# Nanobody design against a DUF7832 domain-containing protein from Neisseriaceae

Target sequence: MHYDHISFHLDNYPQDLAPQQAAHHIGYYYAWAVSQNLHSEAASRLPTFHLLKNGYISGTTFVLSELGGGIDETCFNELGNRFTQYYYEDEDEGYGHFINDYFQALDLDSESGFYRTADAPEIQQKLNIVFQAAFEKWRNSLQ

Starting nanobody, numbered sequentially along the chain: QVQLQESGGGLVQPGGSLRLSCAASGTTRGFLNMGWYRQAPGKERELVASIRLGRPIKYAESVEGRFTISRDNVKNTLYLQMNSLKPEDTAMYYCRDFRTDSWGQGTQVTVSS

The predicted pose of the binder on its target:
């Protein structure tokens, strides 16, 4: 079962955008997760994983080319799945901690703007700070 | 901080229709994650319908096919179209912004002959 996939976003998707732009938020999250070693061993064996880990390709590129356009439980290790279930999927609260942080960090005010966000290194750097803060807070609450 | 105000409730006969509105004001960044809840006397508040980005619209089983949630992001307004109303739909109806965990004051819906 996928946490997210580009196909989940097509019902109200801007008609002028390629479907692949629905992967940008997924890619930003996964690239951050890889930077924190929250990825699975299986993911580390994929052909371009080292390019992602070293910053030569974006998370979007990796998610589309190696992960089939989405992320699921097989993409993460045990700690990564626990945080992703809490932060990204967020079934228990019905909120989406990830989506709220994403909108706030990028000053977004619409669904159209959400899908139009570029795939760029400076955005990844900004989001890494936000994701890391959320991860640290969550880990501390596990005491 | 967002402020929510419900309207559109009232007294209606079984089989009738009502359209609830929830106007948002204050600091809002789009109506992405919103929902309608209801609370009947002596019961716990329950989710009726929700709209969330990248997820299917969700309805309580008891209202599916009769109620429709929608929103207008230009007007910052959430709607609940309620058709084929039944006495068991009688409740105080609340809107909620999941992002800020903000609630409105509620609007009463009473379905009675």
């Amino acid at each position: 079962m996928h946490y997210d996939h580009i196909s989940f976003h097509l019902d109200n998707y801007p008609q002028d955008l390629a479907p692949q732009q629905a992967a940008h938020h997924i890619g930003y999250y996964y690239a951050w997760a890889v930077s924190q070693n929250l990825h699975s061993e299986a993911a580390s064996r994929l052909p371009t994983f080292h390019l992602l880990k070293n910053g030569y390709i974006s998370g979007t590129t990796f998610v589309l080319s190696e992960l089939g356009g989405g992320i699921d439980e097989t993409c993460f290790n045990e700690l990564g799945n626990r945080f992703t279930q809490y932060y990204y999927e967020d079934e228990d609260e019905g909120y989406g901690h990830f989506i709220n942080d994403y909108f706030q960090a990028l000053d977004l005010d619409s669904e159209s703007g959400f899908y139009r966000t570029a795939d760029a290194p400076e955005i990844q750097q900004k989001l890494n700070i936000v994701f890391q803060a959320a991860f640290e807070k969550w880990r501390n609450s596990l005491q | 901080q967002v402020q929510l105000q419900e309207s559109g409730g009232g007294l209606v006969q079984p089989g009738g229709s009502l359209r609830l509105s929830c106007a948002a004001s204050g600091t809002t960044r789009g109506f992405l994650n919103m929902g309608w809840y209801r609370q009947a006397p002596g019961k716990e508040r329950e989710l009726v319908a929700s709209i969330r980005l990248g997820r299917p619209i969700k309805y309580a089983e008891s209202v599916e096919g009769r109620f429709t949630i929608s929103r207008d992001n230009v007007k910052n307004t959430l709607y609940l179209q309620m058709n084929s109303l039944k006495p068991e739909d009688t409740a105080m109806y609340y809107c909620r912004d999941f992002r800020t965990d903000s609630w409105g004051q509620g609007t009463q819906v009473t379905v009675s002959s």

All structures and binding changes described here are computed predictions, not measurements.

## R29→G/G30→N/F31→I/L32→F

This CDR1 variant is predicted to bind about as well as the starting design, which remains the working design. G29 gives up a salt bridge to target D107, N30 only grazes target E111, and position 31 still has no stable contact. F32 covers target F103 and E111 as leucine did, so the larger ring finds no new partner.

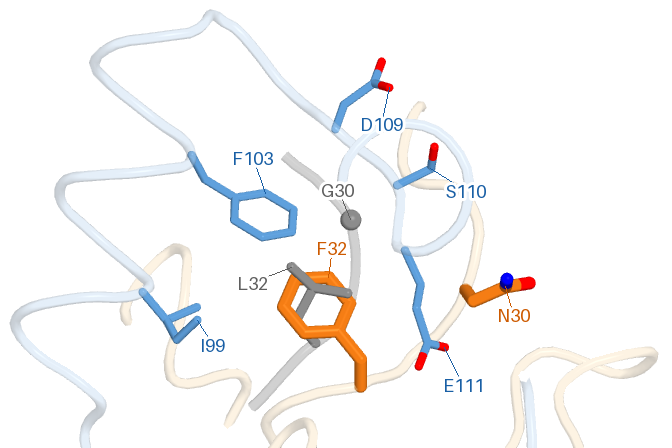
L32→F and G30→N near target F103, D109 and E111, with old side chains gray, new ones orange and target residues blue. Each close-up shows one of several predicted models, with close polar atoms joined by dashes; the description keeps to bonds found in a majority of the models.

## T28→S/G30→E/L32→I/L53→I

The variant outperforms the start in silico and becomes the working design. Where glycine scarcely reached the target's D109–E111 loop, E30 forms a backbone-to-backbone hydrogen bond with D109, rests on S110 and bonds to the backbone of E111, despite their like charges. I32 adds target S110 to its contacts, and binder R29 settles against D109. S28 stays clear, while I53 keeps leucine's partners. Anchoring this loop plausibly explains the gain, though no mutation is tested alone.

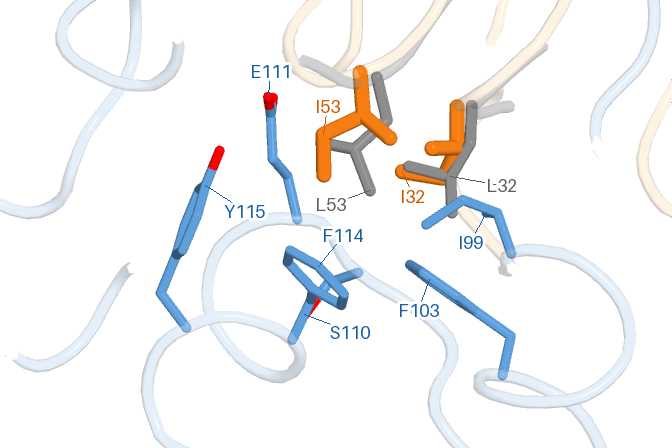
L53→I and L32→I beside target I99, F103, S110, E111, F114 and Y115.

## I32→L/R52→S/G54→N

Predicted binding is essentially unchanged, and the mutations are not kept. L32 loses target S110, and in CDR2, S52 gives up arginine's salt bridge to target E91. In return, N54 lies against target I99, while binder I53, R55 and P56 gain contacts with target H9, E89 and F8, respectively. Losses and gains may cancel.

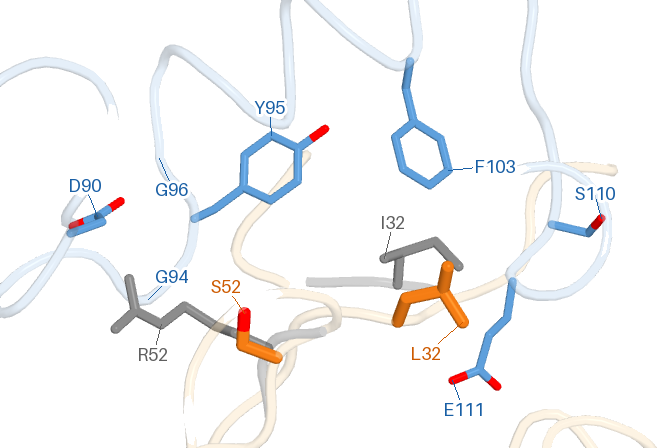
I32→L and R52→S with target G94, Y95, F103 and E111.

## R55→E/F98→V

This pair is predicted to bind far worse than the working design, and no reliable complex emerges. R55 lay loosely beside target E89 and E91, where a glutamate could be repelled. In CDR3, F98 covered target G94 and Y95, which the short valine may not reach. Either mutation could be responsible.

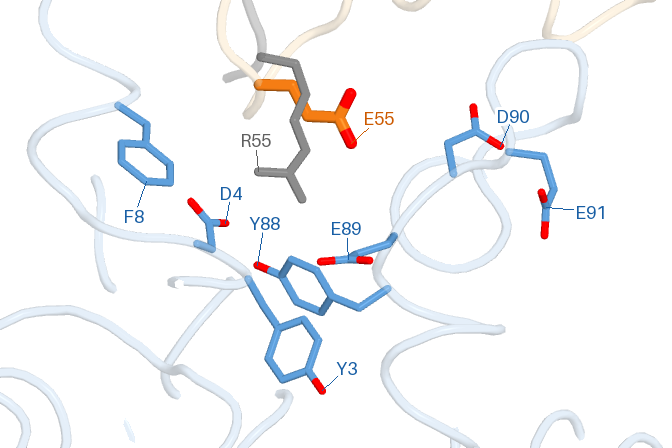
R55→E near target Y88, E89, D90 and E91.

## F98→L/R99→F

Here the variant is predicted to bind better, and both CDR3 mutations are carried forward. L98 preserves the contacts with target G94 and Y95. Whereas R99 rested only on target F103, F99 lies against both F103 and N100, and the backbone hydrogen bond to N100 shifts from position 98 to 99. An uncharged aromatic ring may suit this helical surface better than arginine.

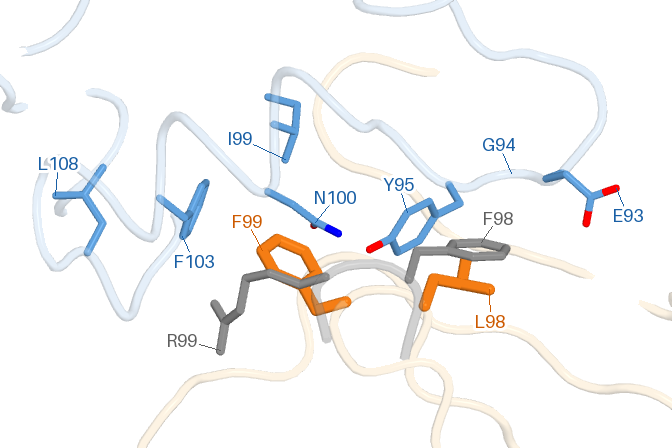
R99→F and F98→L beside target G94, Y95, N100 and F103.

## E30→R/R52→T

In silico, the variant underperforms by a wide margin, with no trustworthy placement on the target. It replaces both E30, which held the target's D109–E111 loop, and R52, which paired with target E91. Because S52 was tolerated earlier, suspicion falls more on position 30, although threonine need not behave like serine.

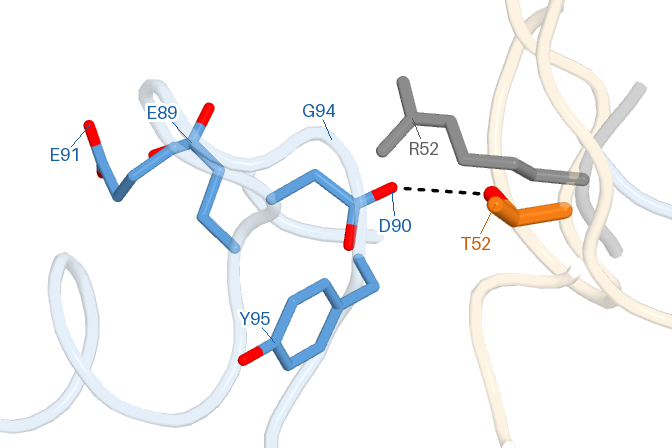
R52→T near target E89, D90, E91 and G94.

## R52→H/I53→Y

These mutations are also predicted to bind much worse and are discarded. H52 exchanges the salt bridge to target E91 for packing and a hydrogen bond at target G94. Y53 retains target I99, E111, F114 and Y115 and adds F103. The contacts alone do not explain so large a drop, though tyrosine may be too bulky for a site that accepts leucine and isoleucine.

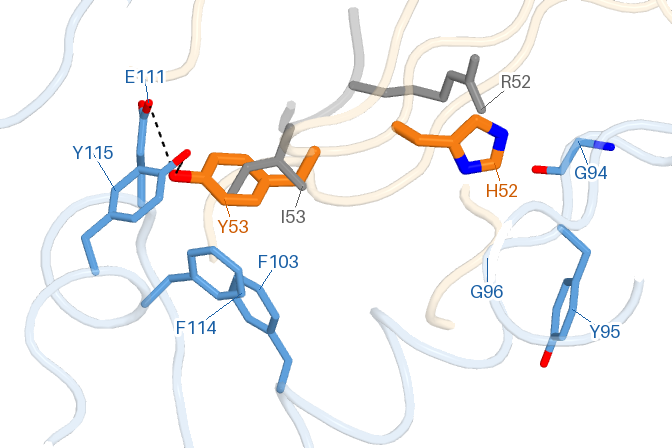
I53→Y and R52→H with target G94, F103, E111, F114 and Y115.

## E30→L/L98→T

The variant underperforms the working design in silico. L30 loses all of glutamate's hold on the target's D109–E111 loop. T98 makes a backbone hydrogen bond to target N100 but no longer covers G94 and Y95. A new bond from binder R29 to the backbone of target L108 apparently cannot offset the two losses.

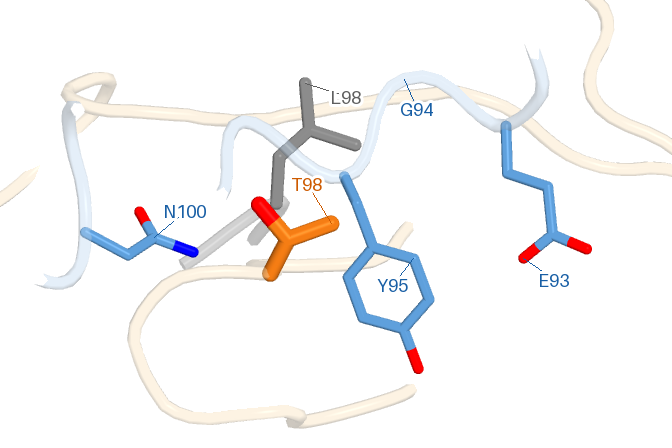
L98→T near target G94, Y95 and N100.

## S28→F/F31→L/I53→L

Better binding is predicted for this variant, which becomes the working design. F28 just brushes target D109, where serine made no stable contact, and L31, like phenylalanine, stays off the target. L53 trades target Y115 for F103 while keeping I99, E111 and F114. These small shifts offer no clear explanation for the gain.

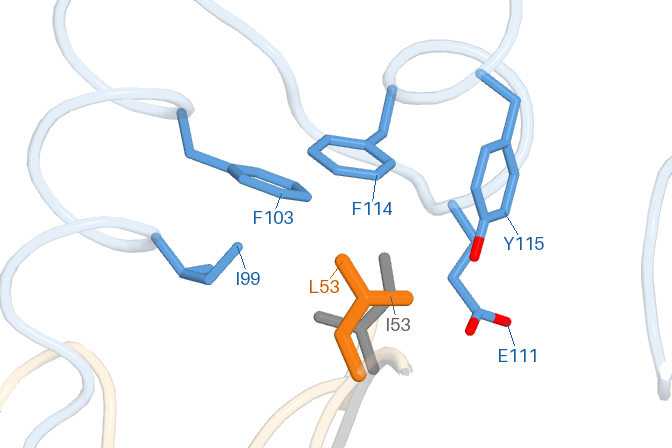
I53→L among target I99, F103, E111, F114 and Y115.

## L53→I/I57→D

The variant performs on a par with the working design in silico and is not adopted. I53 meets the same target residues as leucine, position 57 remains out of contact, and binder R52 adds a hydrogen bond to the backbone of target Y95. The two isomers seem interchangeable at 53, suggesting that the previous gain owes more to CDR1.

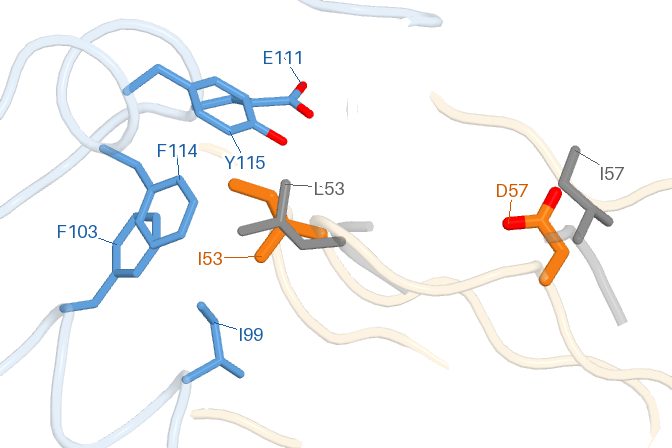
L53→I and I57→D, shown with target I99, F103, E111 and F114.

## R96→S/F99→L

This variant is predicted to bind worse. S96 loses arginine's glancing contact with target E93, and L99 keeps target N100 but lets go of F103. Leucine may be too small to span both residues as the ring does, though the lost positive charge near an acidic loop could also matter.

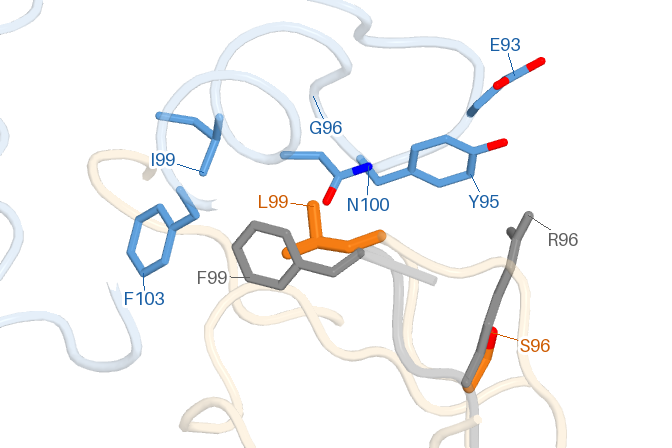
F99→L and R96→S near target E93, N100 and F103.

## I32→L/R96→Q

Again the variant underperforms in silico, leaving the working design in place. L32 keeps target F103 and adds E111, while Q96 loses the faint contact with target E93. Since L32 was tolerated earlier and both replacements of R96 accompany a decline, this arginine may contribute more than its contacts suggest, perhaps through longer-range attraction.

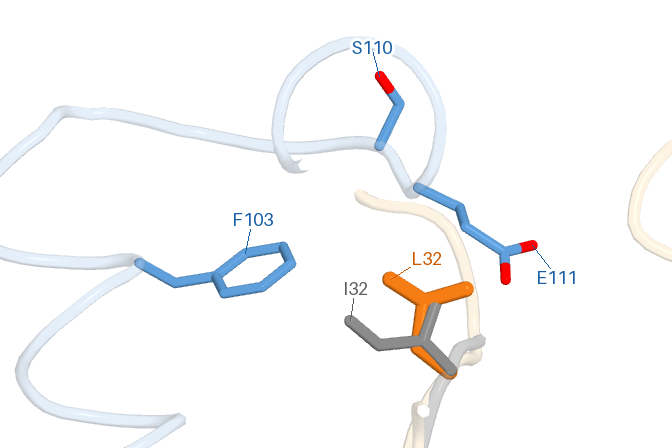
I32→L beside target F103, S110 and E111.

## R52→V/L98→I/D101→E

The three mutations together are predicted to bind worse. Valine cannot reproduce R52's salt bridge to target E91 or its hydrogen bonds to the backbone of E89 and D90, and only skims E93–Y95. I98 leaves target G94 and barely reaches N100. E101 gains just a marginal contact with target H97. The losses at 52 and 98 are the likelier causes.

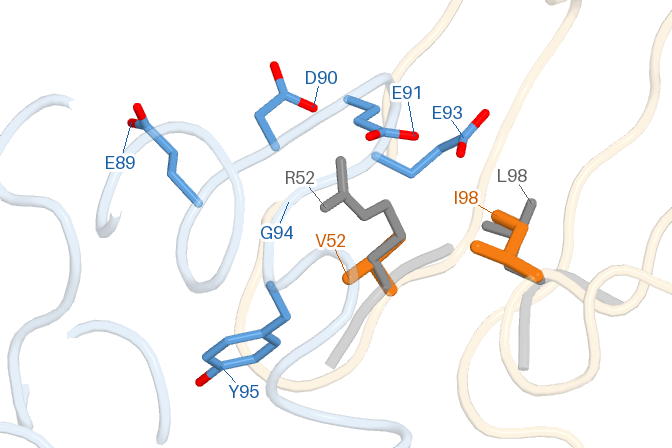
R52→V and L98→I along target E89–E91 and E93–Y95.

## G54→N/F99→Y

This variant outperforms in silico and is adopted as the working design. Glycine hardly touched target H9, whereas N54 nestles against target Y88, F98 and I99 and hydrogen-bonds to the Y88 backbone. Y99 keeps target N100 and F103 and extends to Q104. Binder N33, L53 and R55 gain contacts with target I99, H9 and H2, respectively, although R52 loses its salt bridge to target E91. The broader fit probably helps, but N54 also appeared in a neutral variant, so it cannot take sole credit.

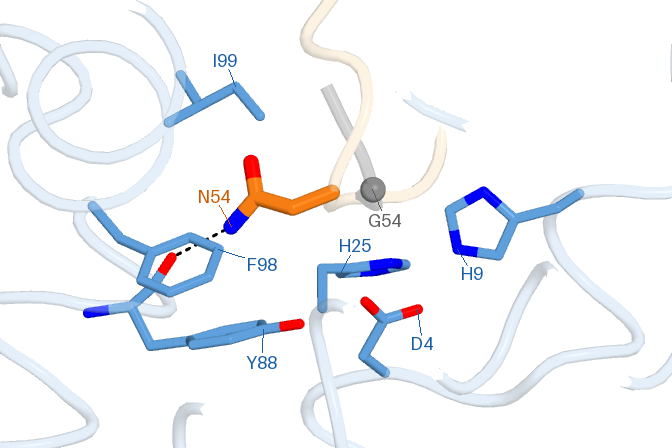
G54→N near target H9, Y88, F98 and I99, with the old binder superimposed on the new pose.

## E30→I/L98→S/Y99→K

Far worse binding is predicted, no dependable pose is found, and the mutations are dropped. They affect three anchors at once: E30 on the target's D109–E111 loop, L98 on target Y95, and Y99 across target N100, F103 and Q104. Serine offers little nonpolar surface and lysine has no ring, but their effects cannot be separated from that of I30.

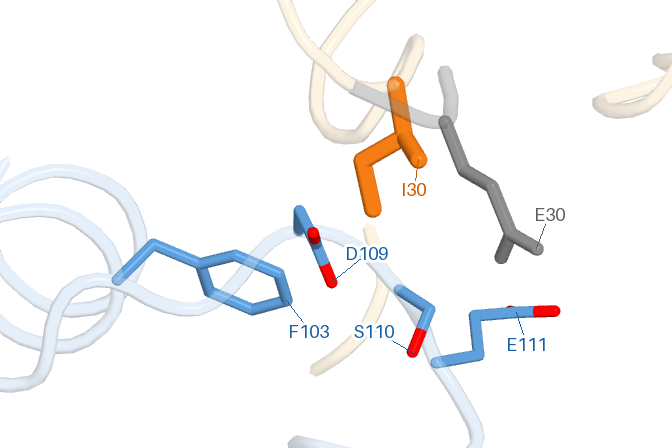
E30→I near target F103, D109, S110 and E111.

## The final design and the target's preferences

The best design overall carries T28→F/G30→E/F31→L/L32→I/G54→N/F98→L/R99→Y. It is predicted to bind far better than the start, with a confidently modelled interface.

Final sequence: QVQLQESGGGLVQPGGSLRLSCAASGTFRELINMGWYRQAPGKERELVASIRLNRPIKYAESVEGRFTISRDNVKNTLYLQMNSLKPEDTAMYYCRDLYTDSWGQGTQVTVSS

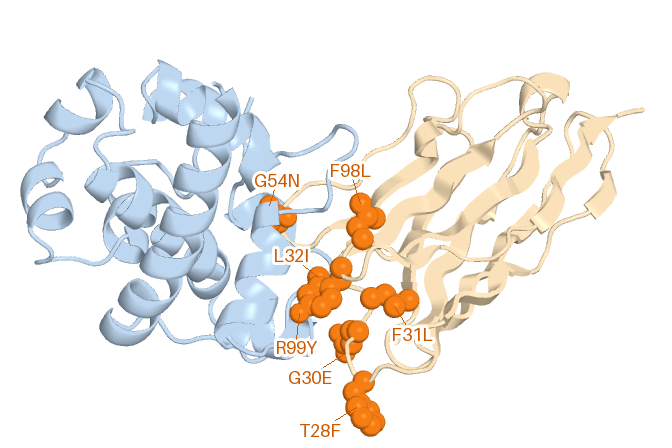
The final complex, with the target pale blue, the binder pale orange and side chains that differ from the start as orange spheres.

The predictions favor nonpolar cover for target I99, F103 and F114, supplied by binder I32 and by leucine or isoleucine at 53. They also favor an aromatic ring at 99 across target N100 and F103, leucine at 98 against target Y95, and asparagine at 54 to reach the backbone of target Y88.

Around this core, the acidic target appears to suit positive side chains. Binder R52, R55 and K58 engage target E89–E91, framework R71 pairs with target E111, and R96 lies on target Y95. The exception is binder position 30, where glutamate is favored along the target's D109–E111 loop.

Changes to avoid, with the caveat that each was tested alongside others, are arginine, leucine or isoleucine at 30; threonine, histidine or valine at 52; tyrosine at 53; glutamate at 55; loss of arginine at 96; small or β-branched residues at 98; and leucine or lysine at 99.